Mutating an antibody Fv against a MaoC-like domain-containing protein

The target was a MaoC-like domain-containing protein from Pseudomonadota.

Target sequence: MQKTVKQTQALFDNYGVLNGDNDILHYDDAYAKQRGFRGTLGHGLMYTAYVCDLGAKKFGRDWHYKGRLTVKYVRGVCPGDDLVTTITSDNQVHCKSQFDTTLVGTVGLA

Starting Fv, numbered sequentially along each chain: VH: QVQLVQSGAEVKKPGSSVKVSCKASGGTFSNFFIHWVRQAPGQGLEWIGRIFPRDDFINYNQKFKGRATITADKSTSTAYMELSSLRSEDTAVYYCARGSVRNRFLLVYWGQGTLVTVSS VL: QIQLTQSPSSLSASVGDRVTITCSASSSSYRFYWYQQKPGKAPKAWIYYISNLQSGVPSRFSGSGSGTDYTLTISSLQPEDFATYYCQQYSSARYTFGGGTKVEIK

In silico complex, binder last:
Amino acid sequence: MQKTVKQTQALFDNYGVLNGDNDILHYDDAYAKQRGFRGTLGHGLMYTAYVCDLGAKKFGRDWHYKGRLTVKYVRGVCPGDDLVTTITSDNQVHCKSQFDTTLVGTVGLA
Amino acid sequence: QVQLVQSGAEVKKPGSSVKVSCKASGGTFSNFFIHWVRQAPGQGLEWIGRIFPRDDFINYNQKFKGRATITADKSTSTAYMELSSLRSEDTAVYYCARGSVRNRFLLVYWGQGTLVTVSS
Amino acid sequence: QIQLTQSPSSLSASVGDRVTITCSASSSSYRFYWYQQKPGKAPKAWIYYISNLQSGVPSRFSGSGSGTDYTLTISSLQPEDFATYYCQQYSSARYTFGGGTKVEIK
Repeated sequence: MQKTVKQTQALFDNYGVLNGDNDILHYDDAYAKQRGFRGTLGHGLMYTAYVCDLGAKKFGRDWHYKGRLTVKYVRGVCPGDDLVTTITSDNQVHCKSQFDTTLVGTVGLA
Repeated sequence: QVQLVQSGAEVKKPGSSVKVSCKASGGTFSNFFIHWVRQAPGQGLEWIGRIFPRDDFINYNQKFKGRATITADKSTSTAYMELSSLRSEDTAVYYCARGSVRNRFLLVYWGQGTLVTVSS
Repeated sequence: QIQLTQSPSSLSASVGDRVTITCSASSSSYRFYWYQQKPGKAPKAWIYYISNLQSGVPSRFSGSGSGTDYTLTISSLQPEDFATYYCQQYSSARYTFGGGTKVEIK
């Protein structure tokens, strides 16, 4: 089970308004590039939201009552990346861009 | 509450320099860009540049590069803009401004403005 | 360089009128904003990310954008709305302002 989401600066900006994340690395491309990144960095909780979306699809109504996930953020994504979120048949989860694995973890029901 | 308080009005002769200060209070100084924007009488807004005080990361409008110098002093929470080789067309109100936590590119907080008059 | 062409440069309107101000950019950006400025005062942040109203902005204001064309609309002009409105865009470490639109009492 798999989902692809193209990453854009607008997604990062909108998420920041909602949750109040004030880390400049999510927003200022000139600053992020001067610090050695390919561009601005996506919010880790956005990747977790993609995992939750697939968890709901895989486990149905039980996900909302018993759903459990454990994730580790290992690399960032930048605007223009295609982020592929996968839940395997044995309930492993990963997010991968064209450049890196960005998130790893597990999902399930308690 | 975030406040930006600027230095007072100045009258300058052509060819001289001016340095305007902007003291920030009521928030974290070092983690926000401080911007400088000017407005000539009867004219629109013109962006001069910005500084990120934590790292002294500075960007200038190319029009002002070589004449404008933007600095910050974290110990006093004060940003400065110096404009050299003044001309009569530099007569303007000079503002400092910054964004907010939720909107870093929208200039939410503005200083009161500093009138700089360049005349012979 | 981003360039913003704002029109009209001024307009006269009556209380209750629908007012539309346009801003054309040389390239599109989600990071597009509007400011209101009254004489003798600093600009006030008004609309962010094209269409979102800043806190305290009356619901008669709206913003929209398609491609490189952006609008600010006041559905029913009120006396306190007579001001100059500026569009602004951010791209590549550069802030660019439109030339402004002065809204005056007819």

All structures and outcomes here were computed, and none was confirmed by experiment.

1. Heavy-chain Phe52 to Tyr, heavy-chain Val101 to Ile and light-chain Ala93 to Ser were together predicted to be affinity-neutral. Tyr52 still lay against target Ile24 and Tyr31, Ile101 still met target Asn22, and position 93 remained peripheral. These conservative mutations were dropped, and the starting design remained the parent sequence, the best design so far.

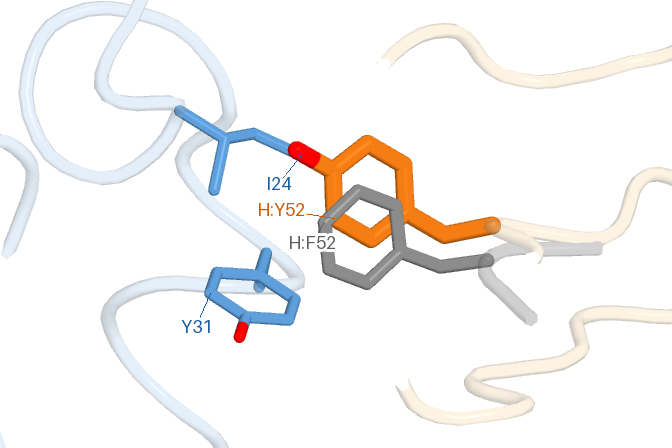
Heavy-chain Phe52 to Tyr beside target Ile24 and Tyr31, with the old side chain gray, the new one orange and target residues blue. Here and below, any dashes link polar atoms that lie close in one sampled model; only those that persist from model to model count as bonds in the text.

2. All told, the light-chain Tyr30 to His mutant was predicted to bind more strongly. Tyrosine had touched target Ala10, Asp13 and Asn14, hydrogen-bonding to Asn14. Histidine lay against Gln9, Ala10 and Asp13 of the same helix and bonded to Asp13 instead. The shorter ring probably placed a donor better for that carboxylate. This became the parent sequence.

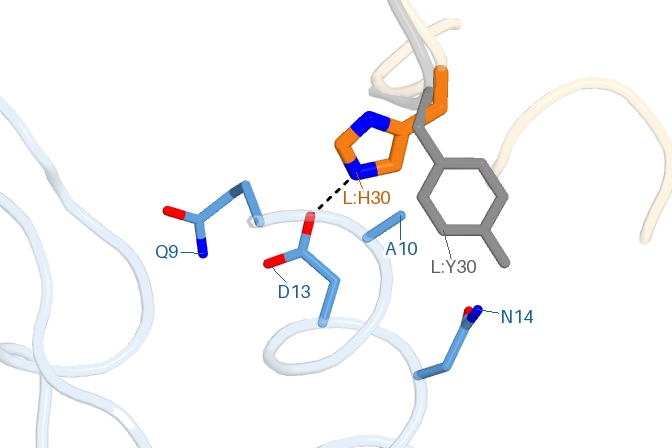
Light-chain Tyr30 to His beside target Gln9, Ala10, Asp13 and Asn14.

3. With heavy-chain Phe33 to Tyr, heavy-chain Phe52 to Met and light-chain Tyr90 to Val, predicted recognition about equalled that of the parent sequence. Tyr33 added a hydrogen bond to target Asp28, but Met52 lost target Tyr31 and Val90 lost the bond to target Asp29. Gains and losses may have cancelled, and nothing was kept.

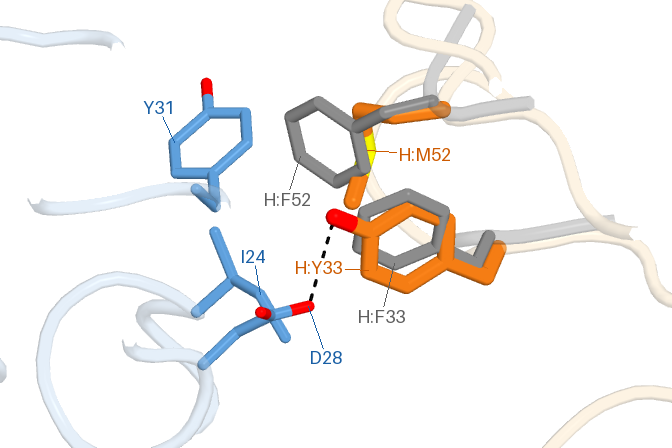
Heavy-chain Phe33 to Tyr and Phe52 to Met beside target Ile24, Asp28 and Tyr31.

4. Changing heavy-chain Asn103 to Leu left the modelled hold neither tighter nor looser. Both side chains only grazed target Val17, so leucine apparently had little surface to bury. Asparagine stayed.

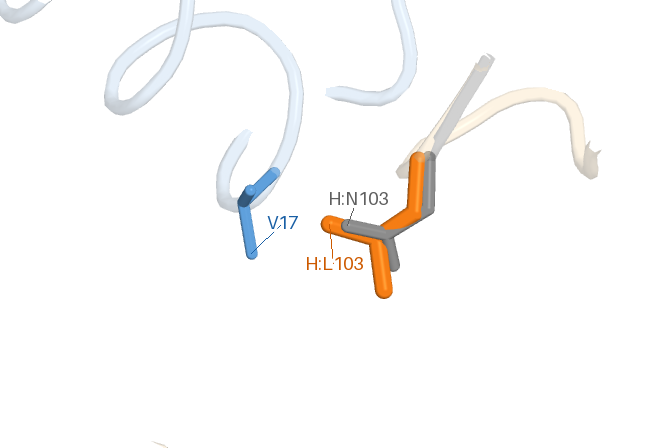
Heavy-chain Asn103 to Leu near target Val17.

5. Heavy-chain Arg50 to Gln, Arg54 to Lys and Arg102 to Phe were jointly predicted to reduce affinity. Gln50 lost the salt bridge to target Asp28, and Lys54 lost the hydrogen bond to target Tyr31. Phe102 rested on target Val17 and Gly20 but could not replace arginine's bonds to the backbone of target Val17 and Leu18. Any of these polar losses could have mattered, and the mutant was discarded.

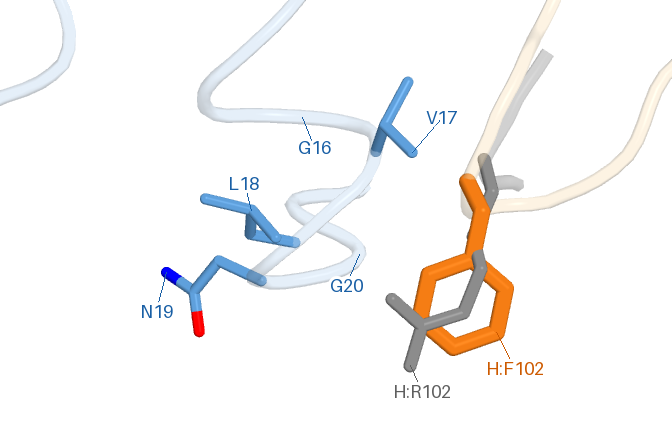
Heavy-chain Arg102 to Phe beside target Gly16 through Gly20.

6. Overall, the heavy-chain Arg104 to Pro mutant was expected to bind no differently. Arginine had bonded to the backbone of target Asn22 and touched Asn22, Ile24 and Tyr27, whereas proline kept only Tyr27. Perhaps a stiffer loop offset the losses. The parent sequence was unchanged.

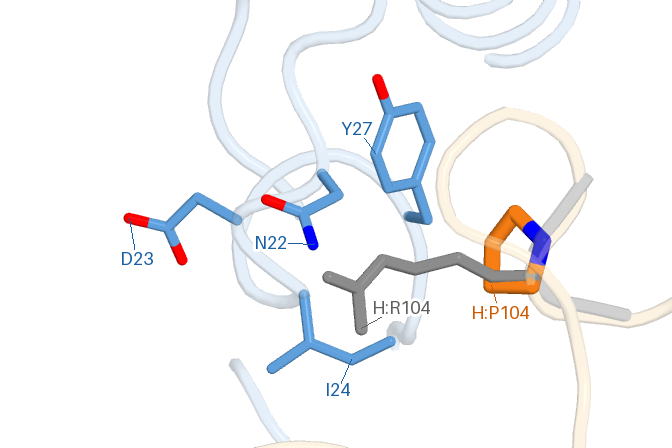
Heavy-chain Arg104 to Pro beside target Asn22, Asp23, Ile24 and Tyr27.

7. With heavy-chain Phe57 to Tyr, heavy-chain Phe105 to Leu and light-chain Phe32 to Leu, predicted recognition improved over the parent sequence. Tyr57 kept the ring's contacts with target Ala30, Tyr31 and Gln34 and added a hydrogen bond to the Ala30 backbone. Leu105 covered target Tyr27 and Asp28 as phenylalanine had, while position 32 had no lasting contact either way. Elsewhere, heavy-chain Phe33 reached target Tyr31, and heavy-chain Val101 traded packing against target Asn22 for a backbone hydrogen bond. No mutation could be credited alone, and all three were carried forward.

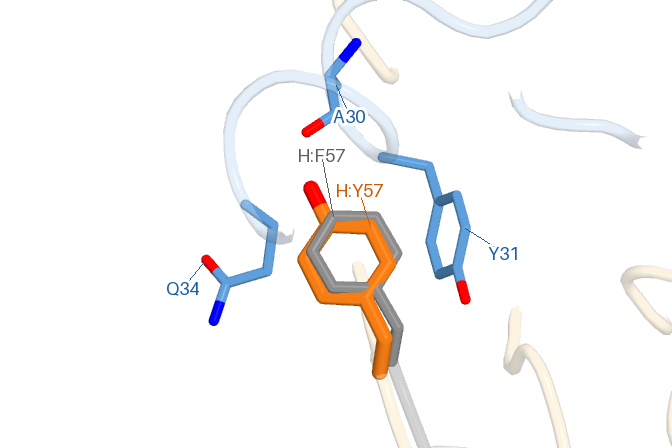
Heavy-chain Phe57 to Tyr beside target Ala30, Tyr31 and Gln34.

8. Changing light-chain Arg94 to Tyr neither tightened nor loosened the computed hold. Neither residue consistently reached the target, and arginine stayed.

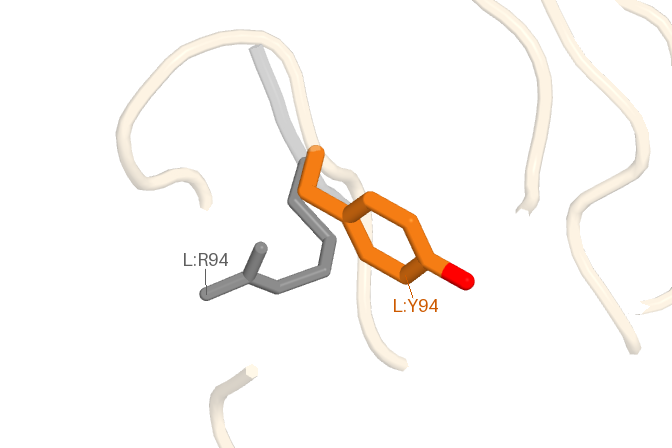
Light-chain Arg94 to Tyr, with no target residue near enough to draw.

9. Light-chain Gln54 to Met was predicted to be affinity-neutral. Although in CDR-L2, this position did not engage the target with either side chain, and the mutation was dropped.

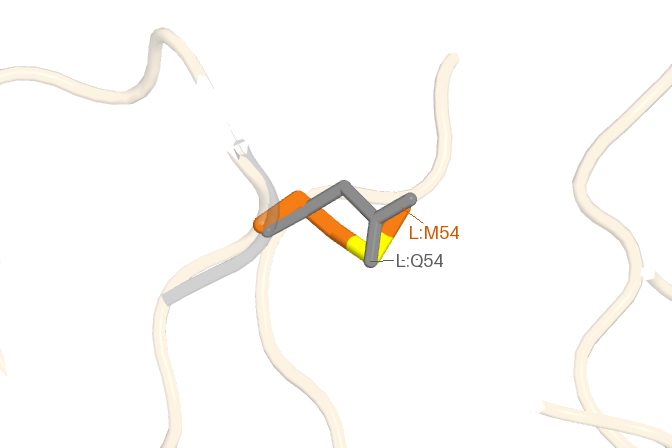
Light-chain Gln54 to Met, with no target residue within drawing range.

10. On balance, the mutant combining heavy-chain Tyr57 to Phe, heavy-chain Leu105 to Phe and light-chain His30 to Tyr was predicted to bind more weakly. These reversions removed position 57's bond to the target Ala30 backbone and moved position 30's bond from target Asp13 back to Asn14. Position 105 kept its partners. The result fitted the earlier preference for histidine without isolating it, and the parent sequence stood.

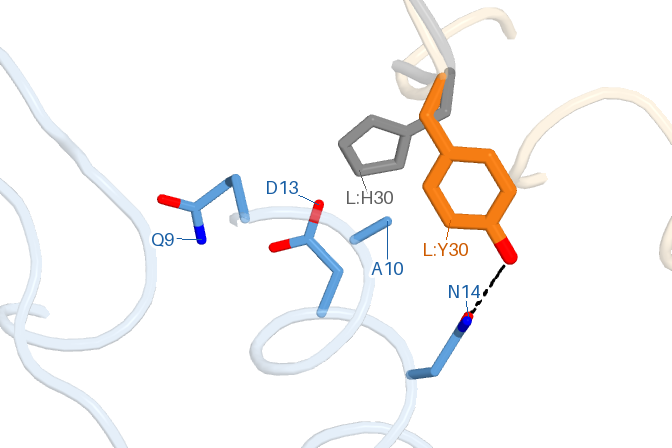
Light-chain His30 to Tyr beside target Gln9, Ala10, Asp13 and Asn14.

11. With heavy-chain Thr28 to Ser, Asp56 to Gly and Arg104 to Pro, modelled recognition was better than in the parent sequence. Positions 28 and 56 had no stable target contact before or after. Pro104 sat against target Asn22 and Tyr27, giving up target Ile24 and the Asn22 backbone bond, while heavy-chain Arg102 settled onto target Val17 and Gly20. The contacts did not clearly explain the gain. Because proline alone had been neutral in mutant 6, the accompanying mutations or the newer parent sequence presumably mattered, perhaps through loop shape. All three were carried forward.

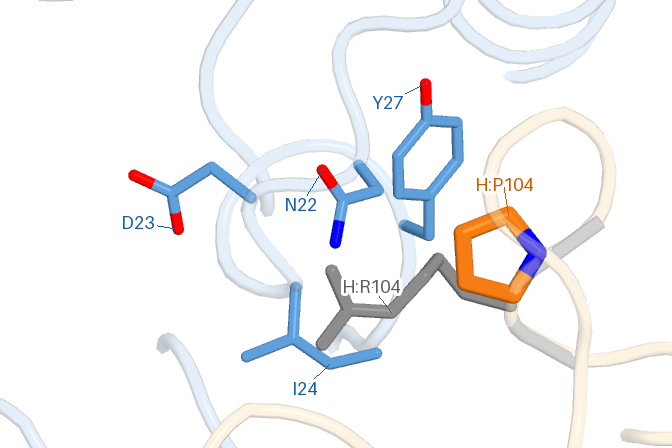
Heavy-chain Arg104 to Pro beside target Asn22, Asp23, Ile24 and Tyr27.

12. Changing heavy-chain Arg50 to Tyr, heavy-chain Phe52 to Met and light-chain His30 to Glu loosened the predicted hold. Tyr50 replaced the salt bridge to target Asp28 with a hydrogen bond, while Met52 kept target Ile24 and Tyr31. Glu30 lost the bond to target Asp13, plausibly through charge repulsion, and merely brushed target Ala10. A new salt bridge from heavy-chain Arg54 to target Asp23 did not compensate, and the mutant was discarded.

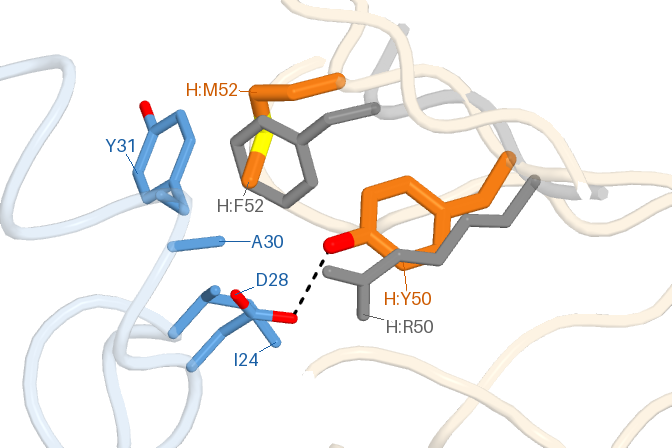
Heavy-chain Phe52 to Met and Arg50 to Tyr beside target Ile24, Asp28, Ala30 and Tyr31.

13. Heavy-chain Tyr57 to Phe, heavy-chain Pro104 to Arg and light-chain His30 to Tyr were together computed to be affinity-reducing. Tyr57 no longer bonded to target Ala30 in this parent sequence, and phenylalanine preserved its packing. Arg104 regained the target Asn22 backbone bond, while Tyr30 again exchanged target Asp13 for Asn14. Given mutant 2, losing histidine was the likeliest cause. Nothing was kept.

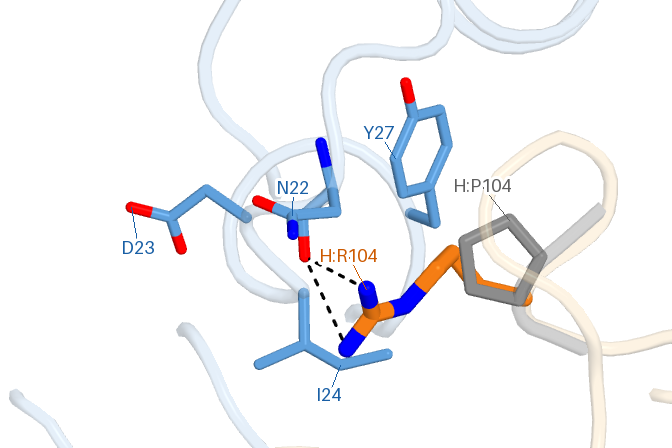
Heavy-chain Pro104 to Arg beside target Asn22, Asp23, Ile24 and Tyr27.

14. Made from the newer parent sequence, the light-chain Arg94 to Tyr mutant was predicted to bind no differently. The position still had no lasting target contact. Light-chain Tyr90 gained a hydrogen bond to target Asp29 without evident benefit, and arginine stayed.

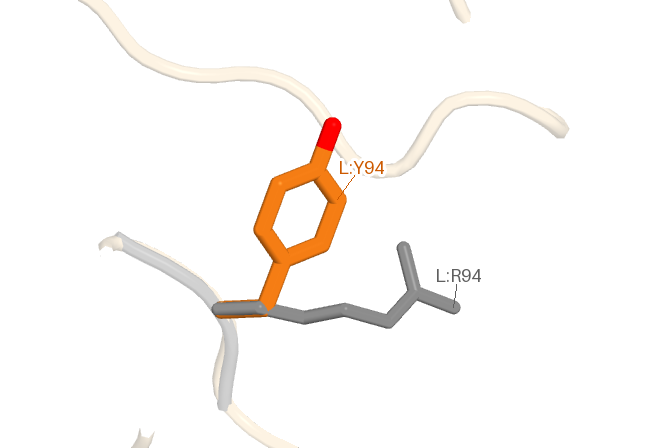
Light-chain Arg94 to Tyr, with no target residue close enough to show.

15. With heavy-chain Phe52 to Ile, heavy-chain Leu105 to Gly and light-chain His30 to Tyr, predicted recognition was poorer than in the parent sequence. Ile52 kept target Ile24 but lost Tyr31. Gly105, lacking a side chain, let go of target Tyr27 and Asp28, and Tyr30 retained none of histidine's contacts. Thinner packing at several sites probably contributed, and the mutant was discarded.

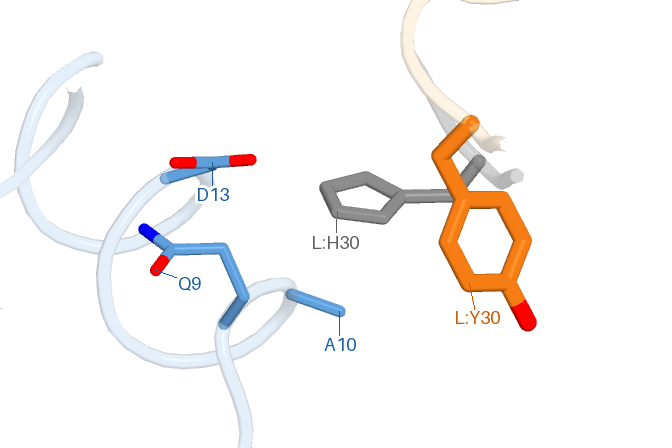
Light-chain His30 to Tyr near target Gln9, Ala10 and Asp13.

16. Changing heavy-chain Asn31 to Tyr, light-chain Tyr90 to Asn and light-chain Ser92 to Arg left the modelled hold about the same. Position 31 lost only a glancing contact with target Asn22. Positions 90 and 92 lost hydrogen bonds to target Asp28 and Asp29, respectively, which suggested that those bonds contributed little. The parent sequence stood.

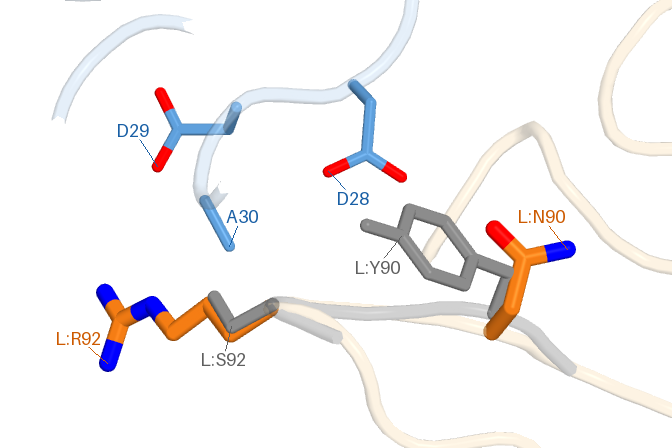
Light-chain Tyr90 to Asn and Ser92 to Arg near target Asp28, Asp29 and Ala30.

The best design was mutant 11, which had a confidently modelled interface and was predicted to bind far better than the start. It carried heavy-chain Ser28, Gly56, Tyr57, Pro104 and Leu105, with light-chain His30 and Leu32.

Final sequence: VH: QVQLVQSGAEVKKPGSSVKVSCKASGGSFSNFFIHWVRQAPGQGLEWIGRIFPRDGYINYNQKFKGRATITADKSTSTAYMELSSLRSEDTAVYYCARGSVRNPLLLVYWGQGTLVTVSS VL: QIQLTQSPSSLSASVGDRVTITCSASSSSHRLYWYQQKPGKAPKAWIYYISNLQSGVPSRFSGSGSGTDYTLTISSLQPEDFATYYCQQYSSARYTFGGGTKVEIK

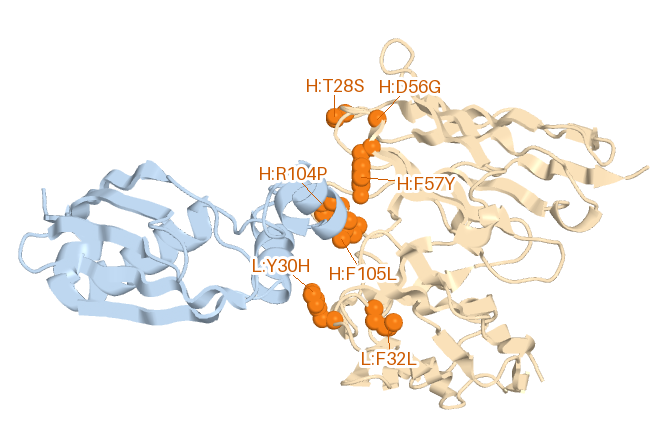
The final complex, with the target pale blue, the binder pale orange and side chains that differ from the start as orange spheres.

Against this target, the predictions favored polar partners for two aspartates. Target Asp13 took a salt bridge from light-chain Arg31 and a hydrogen bond from light-chain His30, the only mutation that helped on its own. Target Asp28 paired with heavy-chain Arg50, while heavy-chain Arg102 bonded to the backbone of target Val17 and Leu18. Both heavy-chain arginines looked worth keeping, although they were replaced only in combinations.

Around these bonds, the predictions favored aromatic or sizeable hydrophobic side chains at heavy-chain positions 33, 52, 57 and 105, covering target Ile24, Tyr27 and Tyr31. Proline was tolerated at heavy-chain position 104. The changes to avoid were tyrosine at light-chain position 30 and, less certainly, an acid there, loss of the positive charge facing target Asp28, or glycine at heavy-chain position 105. Single mutations at or beyond the interface's edge brought no predicted gain.